# An antibody Fv against a 4-fold beta flower domain protein

The binder covers the C-terminal end of a 4-fold beta flower domain-containing protein from Gammaproteobacteria. There, a loop and a helical stretch present glutamines and phenylalanines, flanked by strands and loops from earlier in the chain.

Target sequence: MSLNFYDRAGAPIAYTDDGEHIFTISGRPVAYLYDGSVYSYQGHHLGLMADGVIRDNSGHVAFFTDGARLGVTRPMLRLMPLKGLKQLKPLKQLRQLRPLKSLNRSTWSQLSGQQFFFF

Starting Fv: VH: EVQLVQSGAEVKKPGASVKVSCKASGYTFTSSIMHWVRQAPGQGLEWIGGILLLSRYTFYRRKFQGRVTMTADTSTSTVYMELSSLRSEDTAVYYCARNTGDDGFPYDYWGQGTLVTVSS VL: DVQVTQSPSSLSASVGDRVTITCRSSQSLSFDDDWDGLSWYLHKPGKAPQLLIYEASKRASGVPDRFSGSGSGTDFTLTISSLQPEDFATYYCQQSLSVPSTFGQGTKVEIK

Backbone model:
Amino acid sequence: MSLNFYDRAGAPIAYTDDGEHIFTISGRPVAYLYDGSVYSYQGHHLGLMADGVIRDNSGHVAFFTDGARLGVTRPMLRLMPLKGLKQLKPLKQLRQLRPLKSLNRSTWSQLSGQQFFFF
Amino acid sequence: EVQLVQSGAEVKKPGASVKVSCKASGYTFTSSIMHWVRQAPGQGLEWIGGILLLSRYTFYRRKFQGRVTMTADTSTSTVYMELSSLRSEDTAVYYCARNTGDDGFPYDYWGQGTLVTVSS
Amino acid sequence: DVQVTQSPSSLSASVGDRVTITCRSSQSLSFDDDWDGLSWYLHKPGKAPQLLIYEASKRASGVPDRFSGSGSGTDFTLTISSLQPEDFATYYCQQSLSVPSTFGQGTKVEIK
């Protein structure tokens, strides 16, 4: 299953082809989905994915997928560039305990798409 | 014009705490991330942590976790950094620095610096 | 944590000289083909650090064009094409791709 992740400007930032591993458009592996959460390969809890939306740990919208219902103003989607070759995925390290879920917010995360994945 | 104005120099004894302020003007306060960076005498720049000013989410370098707290007051556009359990090696100039997230994450504006001296 | 290491630690040069400072990262700083999370700063005693270069190669507003940045991935270079008396300072690279953000140890540039 393929999903594209768009930021607050409608720019394509990342994607998943298998519903688990997340790559940048250039093919760099940056995160994976586990039990509704987004984790870095170092095991840091980055956010939550539900209903086609990735939220940061404060409940603000970081990314959306095409067709997701947003609580924020939906930007116009920019064209998806040609995806680069996938780089080799790192081994997953021990995951942090899932933090208590923050309330969903009707505002965009202050983290840029790049900042989100390396937090 | 963007400005970041910090509180004045502090002299502290070991074991005390210091709270440094950074007042922002000339831009939308909550649109930025505020970082804190220090420089001890004869040393390089060391990142301490930051605060997302809209959500108040904080993130700290591991060596400072448990001793640093960053807060903000939106009504005065002021960010605070409090460092507790001070040691002589915490003697440094402390800077606040703005990051907007749109330009490759540079710190484009810095406060003038606040000297904190911890004398034993 | 991502470490960045500068070379040299110090140098002496004359006005008009071309100066090159390198920064090497322990991990790639490339997010995408066009984006590297590396910046360069100038720092003089008693002053706040001043941003020179961001995204590896983009010159900050108001920075003279004698300053240029190059490199990608793990290897980056700051070049001062013709050193001026006001360029006496310590220069720092900074990676800001990954938290915690980290600075190089600095390069002190002294005018002969």

Numbering is sequential along each chain and follows no antibody scheme. At the start, CDR-H1 and CDR-H2 make backbone hydrogen bonds to target Gln110, CDR-H3 meets target Gln114 and Gln115, and CDR-L3 lies against target Phe118 and Phe119. CDR-L1 reaches from the helix to target Ser26 and Arg28. All structures and binding changes are computed predictions, unconfirmed by measurement.

## CDR-H2 and the light-chain loops

The first mutant combines heavy-chain Ser55 to Leu with light-chain Leu29 to Trp and Ser30 to Asp, and predicted affinity turns out far lower. Beforehand, heavy-chain Ser55 and light-chain Leu29 only graze the target, while the light-chain Ser30 backbone hydrogen-bonds to target Arg28. The mutant cannot be placed reliably, so its contacts offer no explanation.

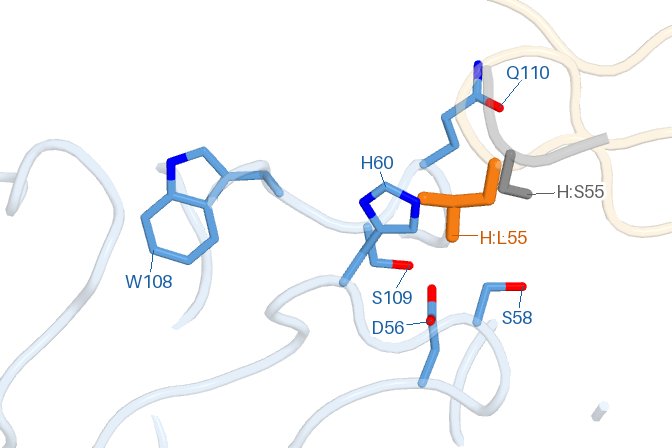
Heavy-chain Ser55 to Leu, laid onto the earlier pose near target Ser58, His60 and Gln110, with the old side chain gray, the new one orange and target residues blue. Dashes in these pictures mark polar contacts in a single prediction; only those that persist from model to model count as bonds in the text.

With light-chain Ser28 to Phe and Ser101 to Gly, the binder is predicted to hold the target more firmly. Light-chain Phe28 only brushes target Arg28, where serine made a backbone hydrogen bond, and light-chain position 101 in CDR-L3 has no lasting contact either way. The benefit may be indirect, since heavy-chain Leu52 gains packing on target Phe119 and heavy-chain Gly104 a backbone bond to target Gln114. Both edits are carried forward.

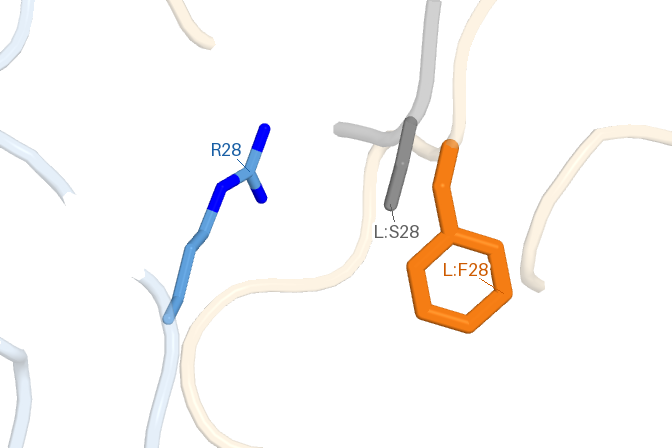
Light-chain Ser28 to Phe beside target Arg28.

Heavy-chain Tyr57 to Trp and Gly101 to Pro, with light-chain Phe31 to Leu, greatly weaken predicted affinity relative to the best design so far. Heavy-chain Trp57 loses tyrosine's hydrogen bond to target Asn57 and its packing on target Phe119. Light-chain Leu31 no longer packs against target Thr24, and the proline, which makes no persistent contact, may constrain CDR-H3.

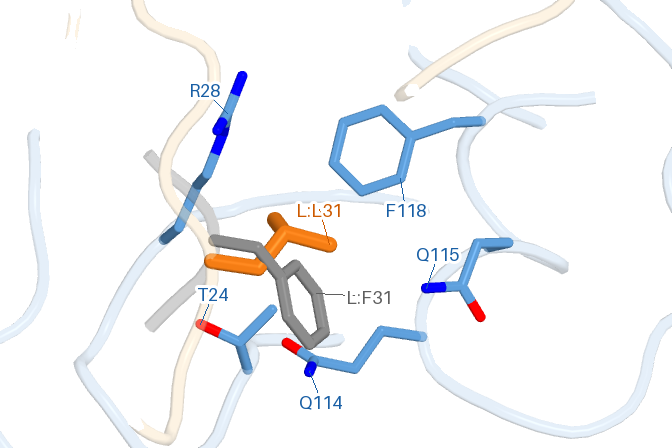
Light-chain Phe31 to Leu among target Thr24, Gln114, Gln115 and Phe118.

Light-chain Phe31 to Leu and Val99 to Thr yield a far looser binder in the prediction. Light-chain Val99 normally pairs its backbone with that of target Phe118 and rests against target Phe119. A polar threonine may suit that aromatic surface poorly, but there is no dependable pose, and the leucine could be responsible too.

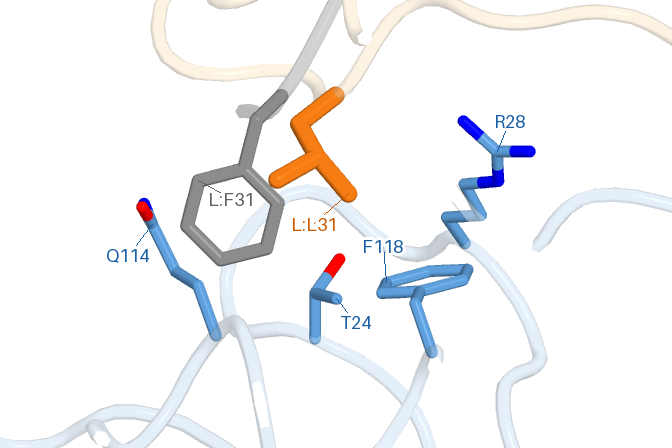
Light-chain Phe31 to Leu with target Thr24, Arg28, Gln114 and Phe118.

Predicted affinity following heavy-chain Ser55 to Ala and light-chain Asp32 to Asn turns out lower. Alanine lacks the hydroxyl to bond with target Ser58. Light-chain Asp32 bonds to the target Thr24 and Ser26 side chains, whereas asparagine bonds to the backbone of target Ile13, Ile25 and Ser26, perhaps a poorer arrangement than a carboxylate facing hydroxyls.

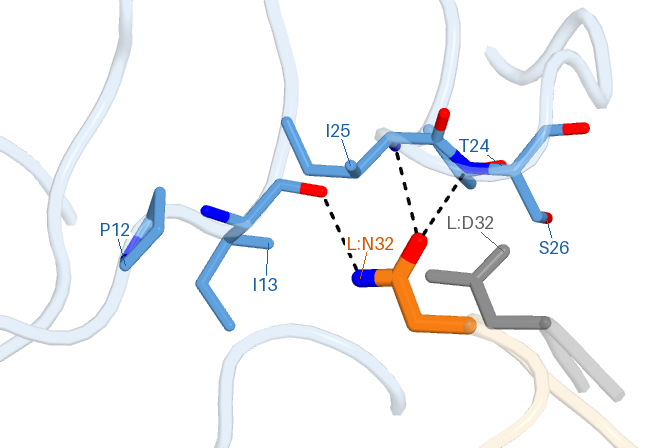
Light-chain Asp32 to Asn near target Ile13, Thr24, Ile25 and Ser26.

## Around target Gln110, Asn57 and Ser26

With heavy-chain Leu54 to Gly and Pro106 to Tyr, plus light-chain Ala60 to Glu, the binder is expected to hold the target much more firmly. Heavy-chain Gly54 keeps the backbone bond to target Gln110 but gives up leucine's packing. The other edited positions, in CDR-H3 and CDR-L2, make no stable target contact before or after. Heavy-chain Asp103 newly packs on target Gln114, so replacing proline may let CDR-H3 settle differently, although no edit is isolated. All three are carried forward.

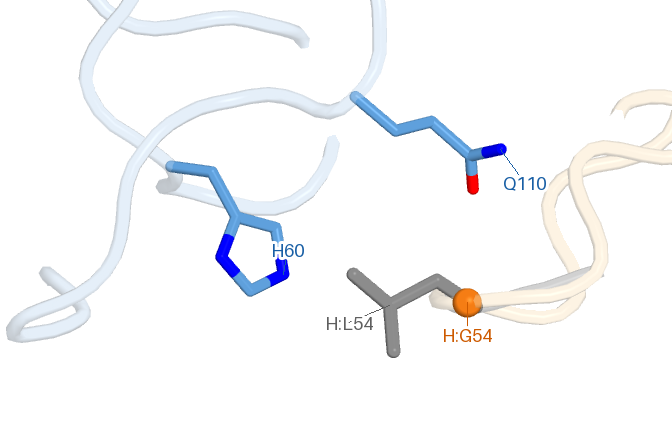
Heavy-chain Leu54 to Gly beside target His60 and Gln110.

Heavy-chain Tyr57 to Asn and Thr100 to Ser, with light-chain Asp32 to His, sharply weaken computed affinity against this new best design so far. Heavy-chain position 57 loses its packing on target Asn57 and Phe119, heavy-chain position 100 its backbone bond to target Gln115, and light-chain position 32 its bond to target Ser26. The binder also shifts and sheds contacts with target Gln110.

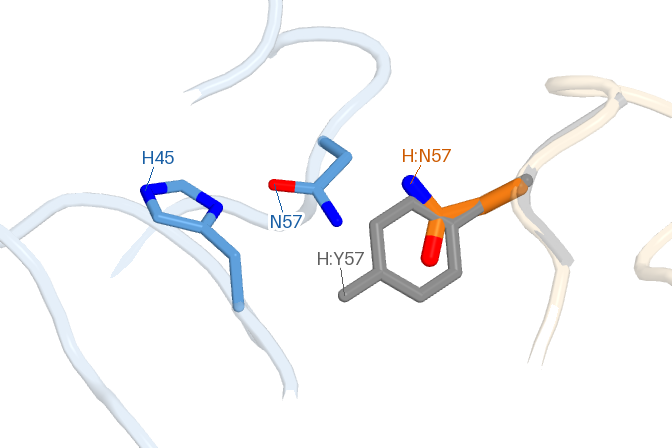
Heavy-chain Tyr57 to Asn near target His45 and Asn57, with the old binder laid onto the new pose.

Light-chain Phe31 to Ala and Asp32 to Trp yield a binder modelled as looser. Alanine gives up the ring's packing on target Ile13, Thr24, Gln114 and Phe118. Tryptophan covers much of that patch, but the bonds from these positions to target Ser26 disappear. Moving the aromatic ring one position along apparently does not replace the original pairing of packing and hydrogen bonding.

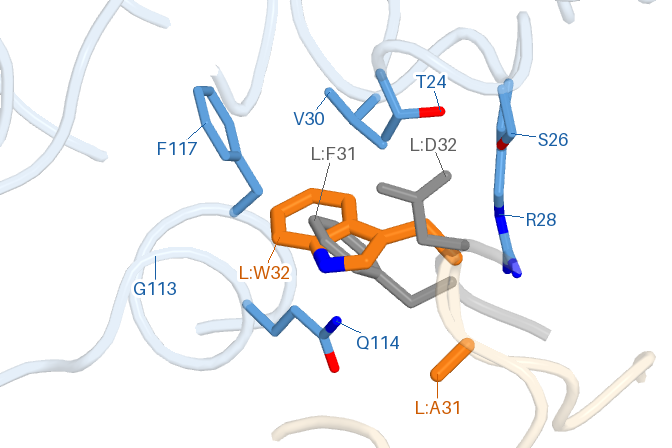
Light-chain Phe31 to Ala and Asp32 to Trp among target Thr24, Ser26, Gln114 and Phe117.

Predicted affinity following heavy-chain Gly54 to Leu and light-chain Phe28 to Ser turns out about unchanged. Both restored residues keep their backbone bonds, to target Gln110 and Arg28 respectively, which may explain the tolerance. Unless the reversals cancel each other, the earlier gains probably owe more to the accompanying edits that lack direct contacts. The best design so far keeps its glycine and phenylalanine.

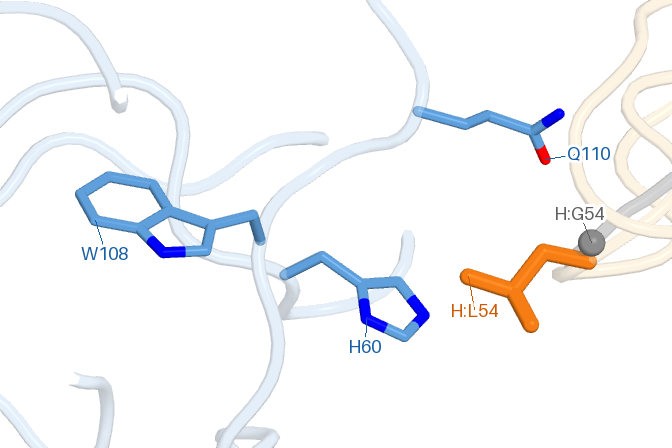
Heavy-chain Gly54 to Leu near target His60, Trp108 and Gln110.

With heavy-chain Thr30 to Tyr and Ile33 to Trp, plus light-chain Leu29 to Glu, the binder is predicted to hold the target far less firmly. The original CDR-H1 residues skim target Gln110, and the leucine skims target Arg28. Large rings might crowd the interface, but no trustworthy pose is available to check this.

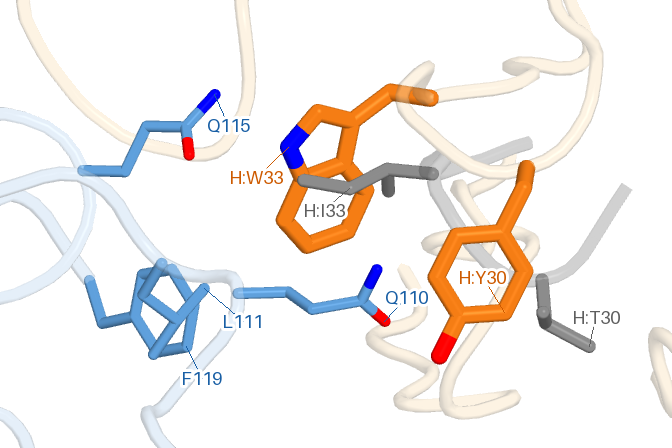
Heavy-chain Thr30 to Tyr and Ile33 to Trp near target Gln110, Leu111, Gln115 and Phe119.

## The CDR3 loops along the target helix

Heavy-chain Asp102 to Ser, with light-chain Leu29 to Met and Leu97 to Ile, greatly weakens predicted affinity. Light-chain Leu97 packs on target Phe118 and bonds through its backbone to target Gln114. Isoleucine lies against target Arg28 instead, perhaps because branching nearer the backbone changes the fit. Heavy-chain Ser102 loses the backbone bond to target Gln115, and the methionine finds no lasting contact.

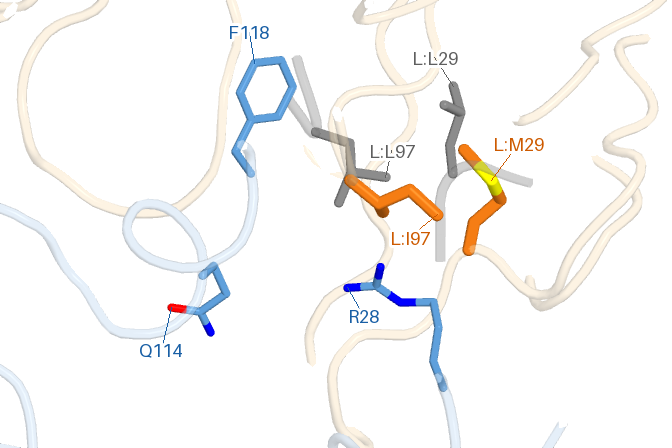
Light-chain Leu97 to Ile and Leu29 to Met with target Arg28, Gln114 and Phe118.

Heavy-chain Ile33 to Thr and Asp103 to Pro, with light-chain Phe28 to Ser, are expected to yield a far looser binder. Proline loses aspartate's hydrogen bond to target Ser112 and its packing on target Gln114. Neighboring heavy-chain Gly104 also loses its bond to target Gln114, suggesting a distorted loop. The threonine and serine make only glancing contacts, and their share is unknown.

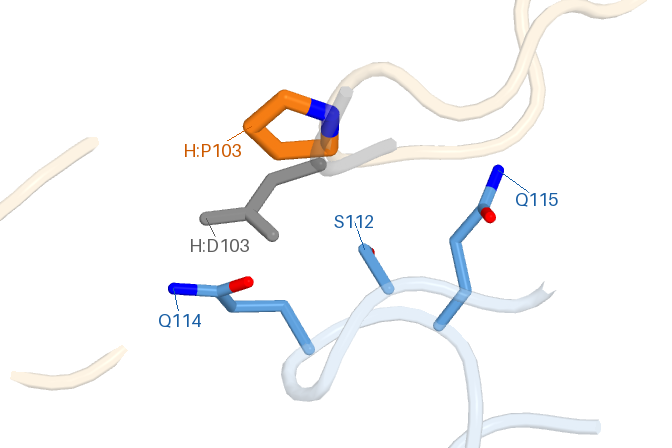
Heavy-chain Asp103 to Pro beside target Ser112, Gln114 and Gln115.

## Target Ser58 and Gln114

Computed affinity following heavy-chain Ser55 to Gly and light-chain Trp35 to Gln and Ser98 to Leu turns out far lower. Light-chain Gln35 in CDR-L1 loses tryptophan's packing on target Gln114. Heavy-chain Gly55 still bonds to target Ser58, now through its backbone, and light-chain position 98 stays against target Phe118.

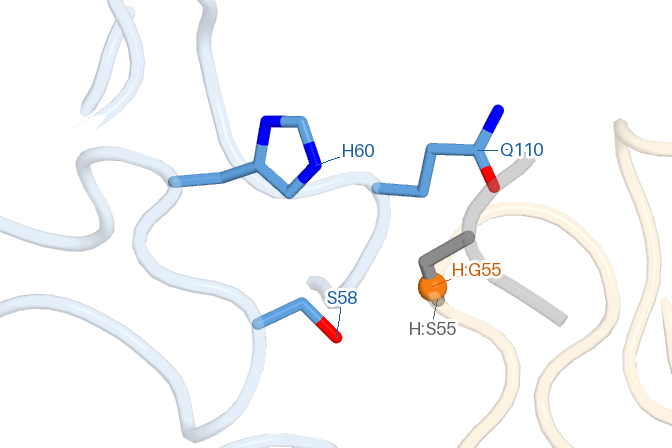
Heavy-chain Ser55 to Gly near target Ser58, His60 and Gln110.

With heavy-chain Ser55 to Gln and light-chain Trp35 to Gln, the modelled binder holds the target much less firmly. Heavy-chain Gln55 packs on target Ser58 and moves its hydrogen bond to target Asp56, while light-chain Gln35 scarcely reaches target Gln114. Loss of the broad indole ring is a plausible cause shared with the previous mutant, although both also replace heavy-chain Ser55.

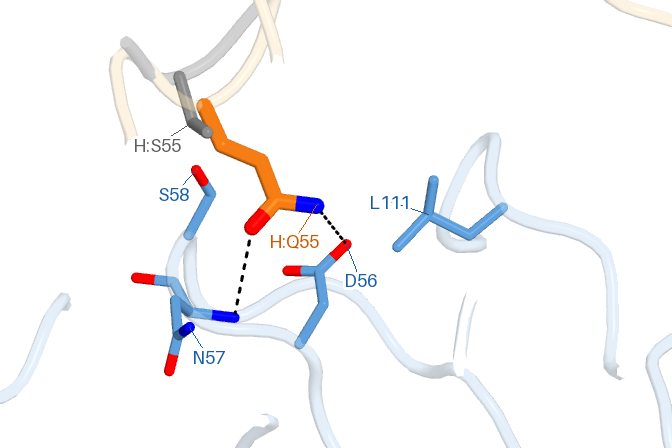
Heavy-chain Ser55 to Gln near target Asp56, Asn57 and Ser58, with the old binder laid onto the new pose.

## The target phenylalanines and Ser112

Heavy-chain Asp102 to Ser and Asp103 to Gly, with light-chain Phe31 to Leu, weaken predicted affinity. The edited CDR-H3 positions lose their bonds to target Gln115 and Ser112. Light-chain Leu31 retains packing on target Gln114 and Phe118 but not target Ile13 or Thr24, suggesting that it is too small to span helix and strands.

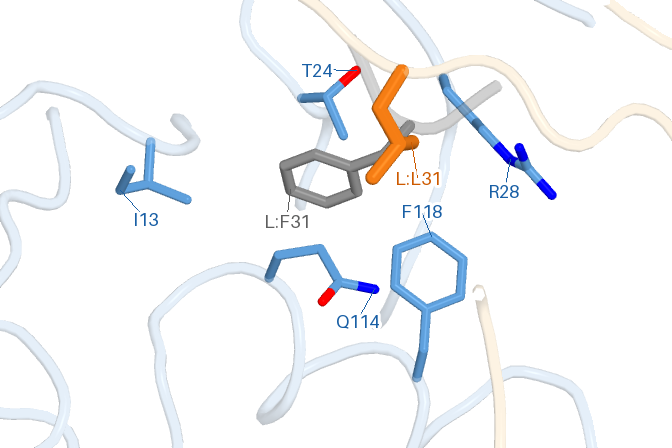
Light-chain Phe31 to Leu among target Ile13, Thr24, Gln114 and Phe118.

Heavy-chain Tyr57 to Trp, with light-chain Ser30 to Glu and Asp32 to Ile, yields a binder predicted to be far looser. Tryptophan again keeps target Asn57 but misses target Phe119, so a larger ring seems no substitute for tyrosine. Glutamate trades the backbone bond to target Arg28 for packing on target Ser26, and isoleucine's nonpolar side chain cannot reproduce aspartate's bond to that serine.

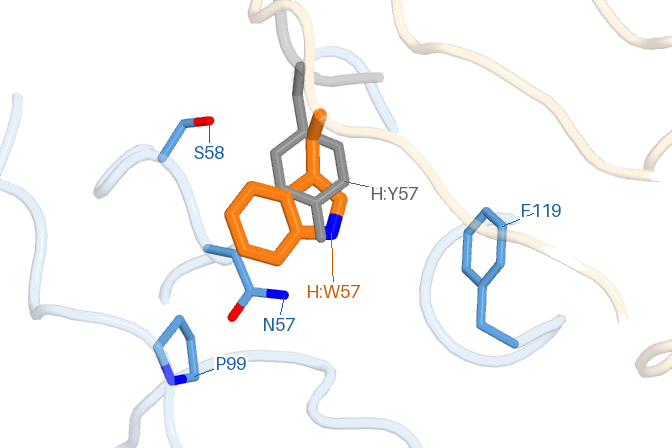
Heavy-chain Tyr57 to Trp with target Asn57, Pro99 and Phe119.

Predicted affinity following heavy-chain Thr100 to His and Asp103 to Leu, plus light-chain Ser30 to Leu, turns out lower. Heavy-chain His100 loses the backbone bond to target Gln115, and heavy-chain Leu103 loses the bond to target Ser112. Heavy-chain Asp102 switches from target Gln115 to target Ser112, perhaps compensating in part, while light-chain Leu30 preserves the backbone bond to target Arg28.

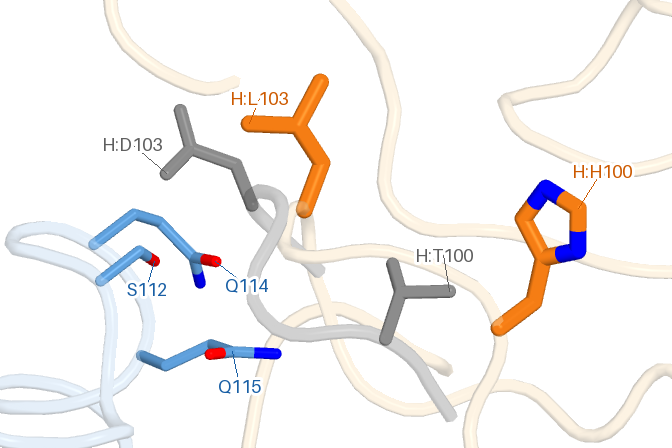
Heavy-chain Asp103 to Leu and Thr100 to His beside target Ser112, Gln114 and Gln115.

## The whole interface

The best design overall is the sixth mutant, which carries heavy-chain Leu54 to Gly and Pro106 to Tyr, and light-chain Ser28 to Phe, Ala60 to Glu and Ser101 to Gly. It is predicted to bind far more tightly than the start, with a confidently modelled interface.

Final Fv: VH: EVQLVQSGAEVKKPGASVKVSCKASGYTFTSSIMHWVRQAPGQGLEWIGGILLGSRYTFYRRKFQGRVTMTADTSTSTVYMELSSLRSEDTAVYYCARNTGDDGFYYDYWGQGTLVTVSS VL: DVQVTQSPSSLSASVGDRVTITCRSSQFLSFDDDWDGLSWYLHKPGKAPQLLIYEASKRESGVPDRFSGSGSGTDFTLTISSLQPEDFATYYCQQSLSVPGTFGQGTKVEIK

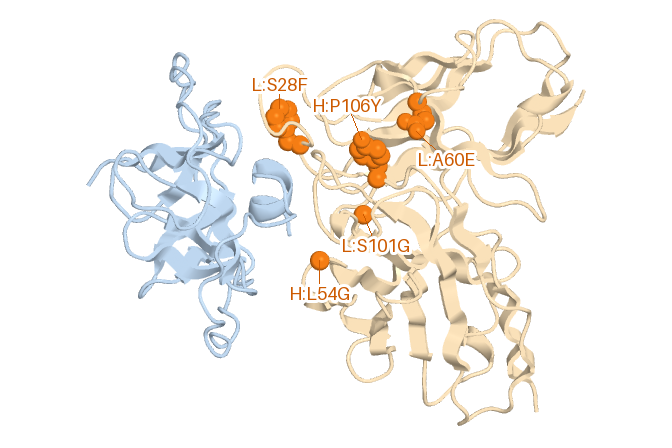
The final complex, with the target pale blue, the binder pale orange and side chains that differ from the start as orange spheres.

The predictions favor aromatic and hydrophobic side chains around target Gln114, Phe118 and Phe119. These come from light-chain Phe31, Trp35, Leu97 and Val99, and heavy-chain Leu52, Tyr57, Phe59 and Phe105. They also favor short polar partners for the target's serines: light-chain Asp32 for target Ser26, heavy-chain Ser55 for target Ser58, and heavy-chain Asp103 for target Ser112.

Binder backbone supplies the hydrogen bonds to target Arg28, Gln110, Gln114 and Gln115, so loop shape probably matters too. Heavy-chain position 54 and light-chain position 28 appear tolerant of either residue tried. Heavy-chain Tyr106 and light-chain Glu60 and Gly101 are worth keeping despite lacking steady contacts.

Since every mutant combines edits, single-position preferences remain inferences. On that basis, the predictions favor preserving CDR-H3 from heavy-chain Thr100 to Phe105 and avoiding new prolines there, smaller side chains at light-chain positions 31 and 35, replacements for heavy-chain Tyr57 or light-chain Asp32, and added bulk in CDR-H1.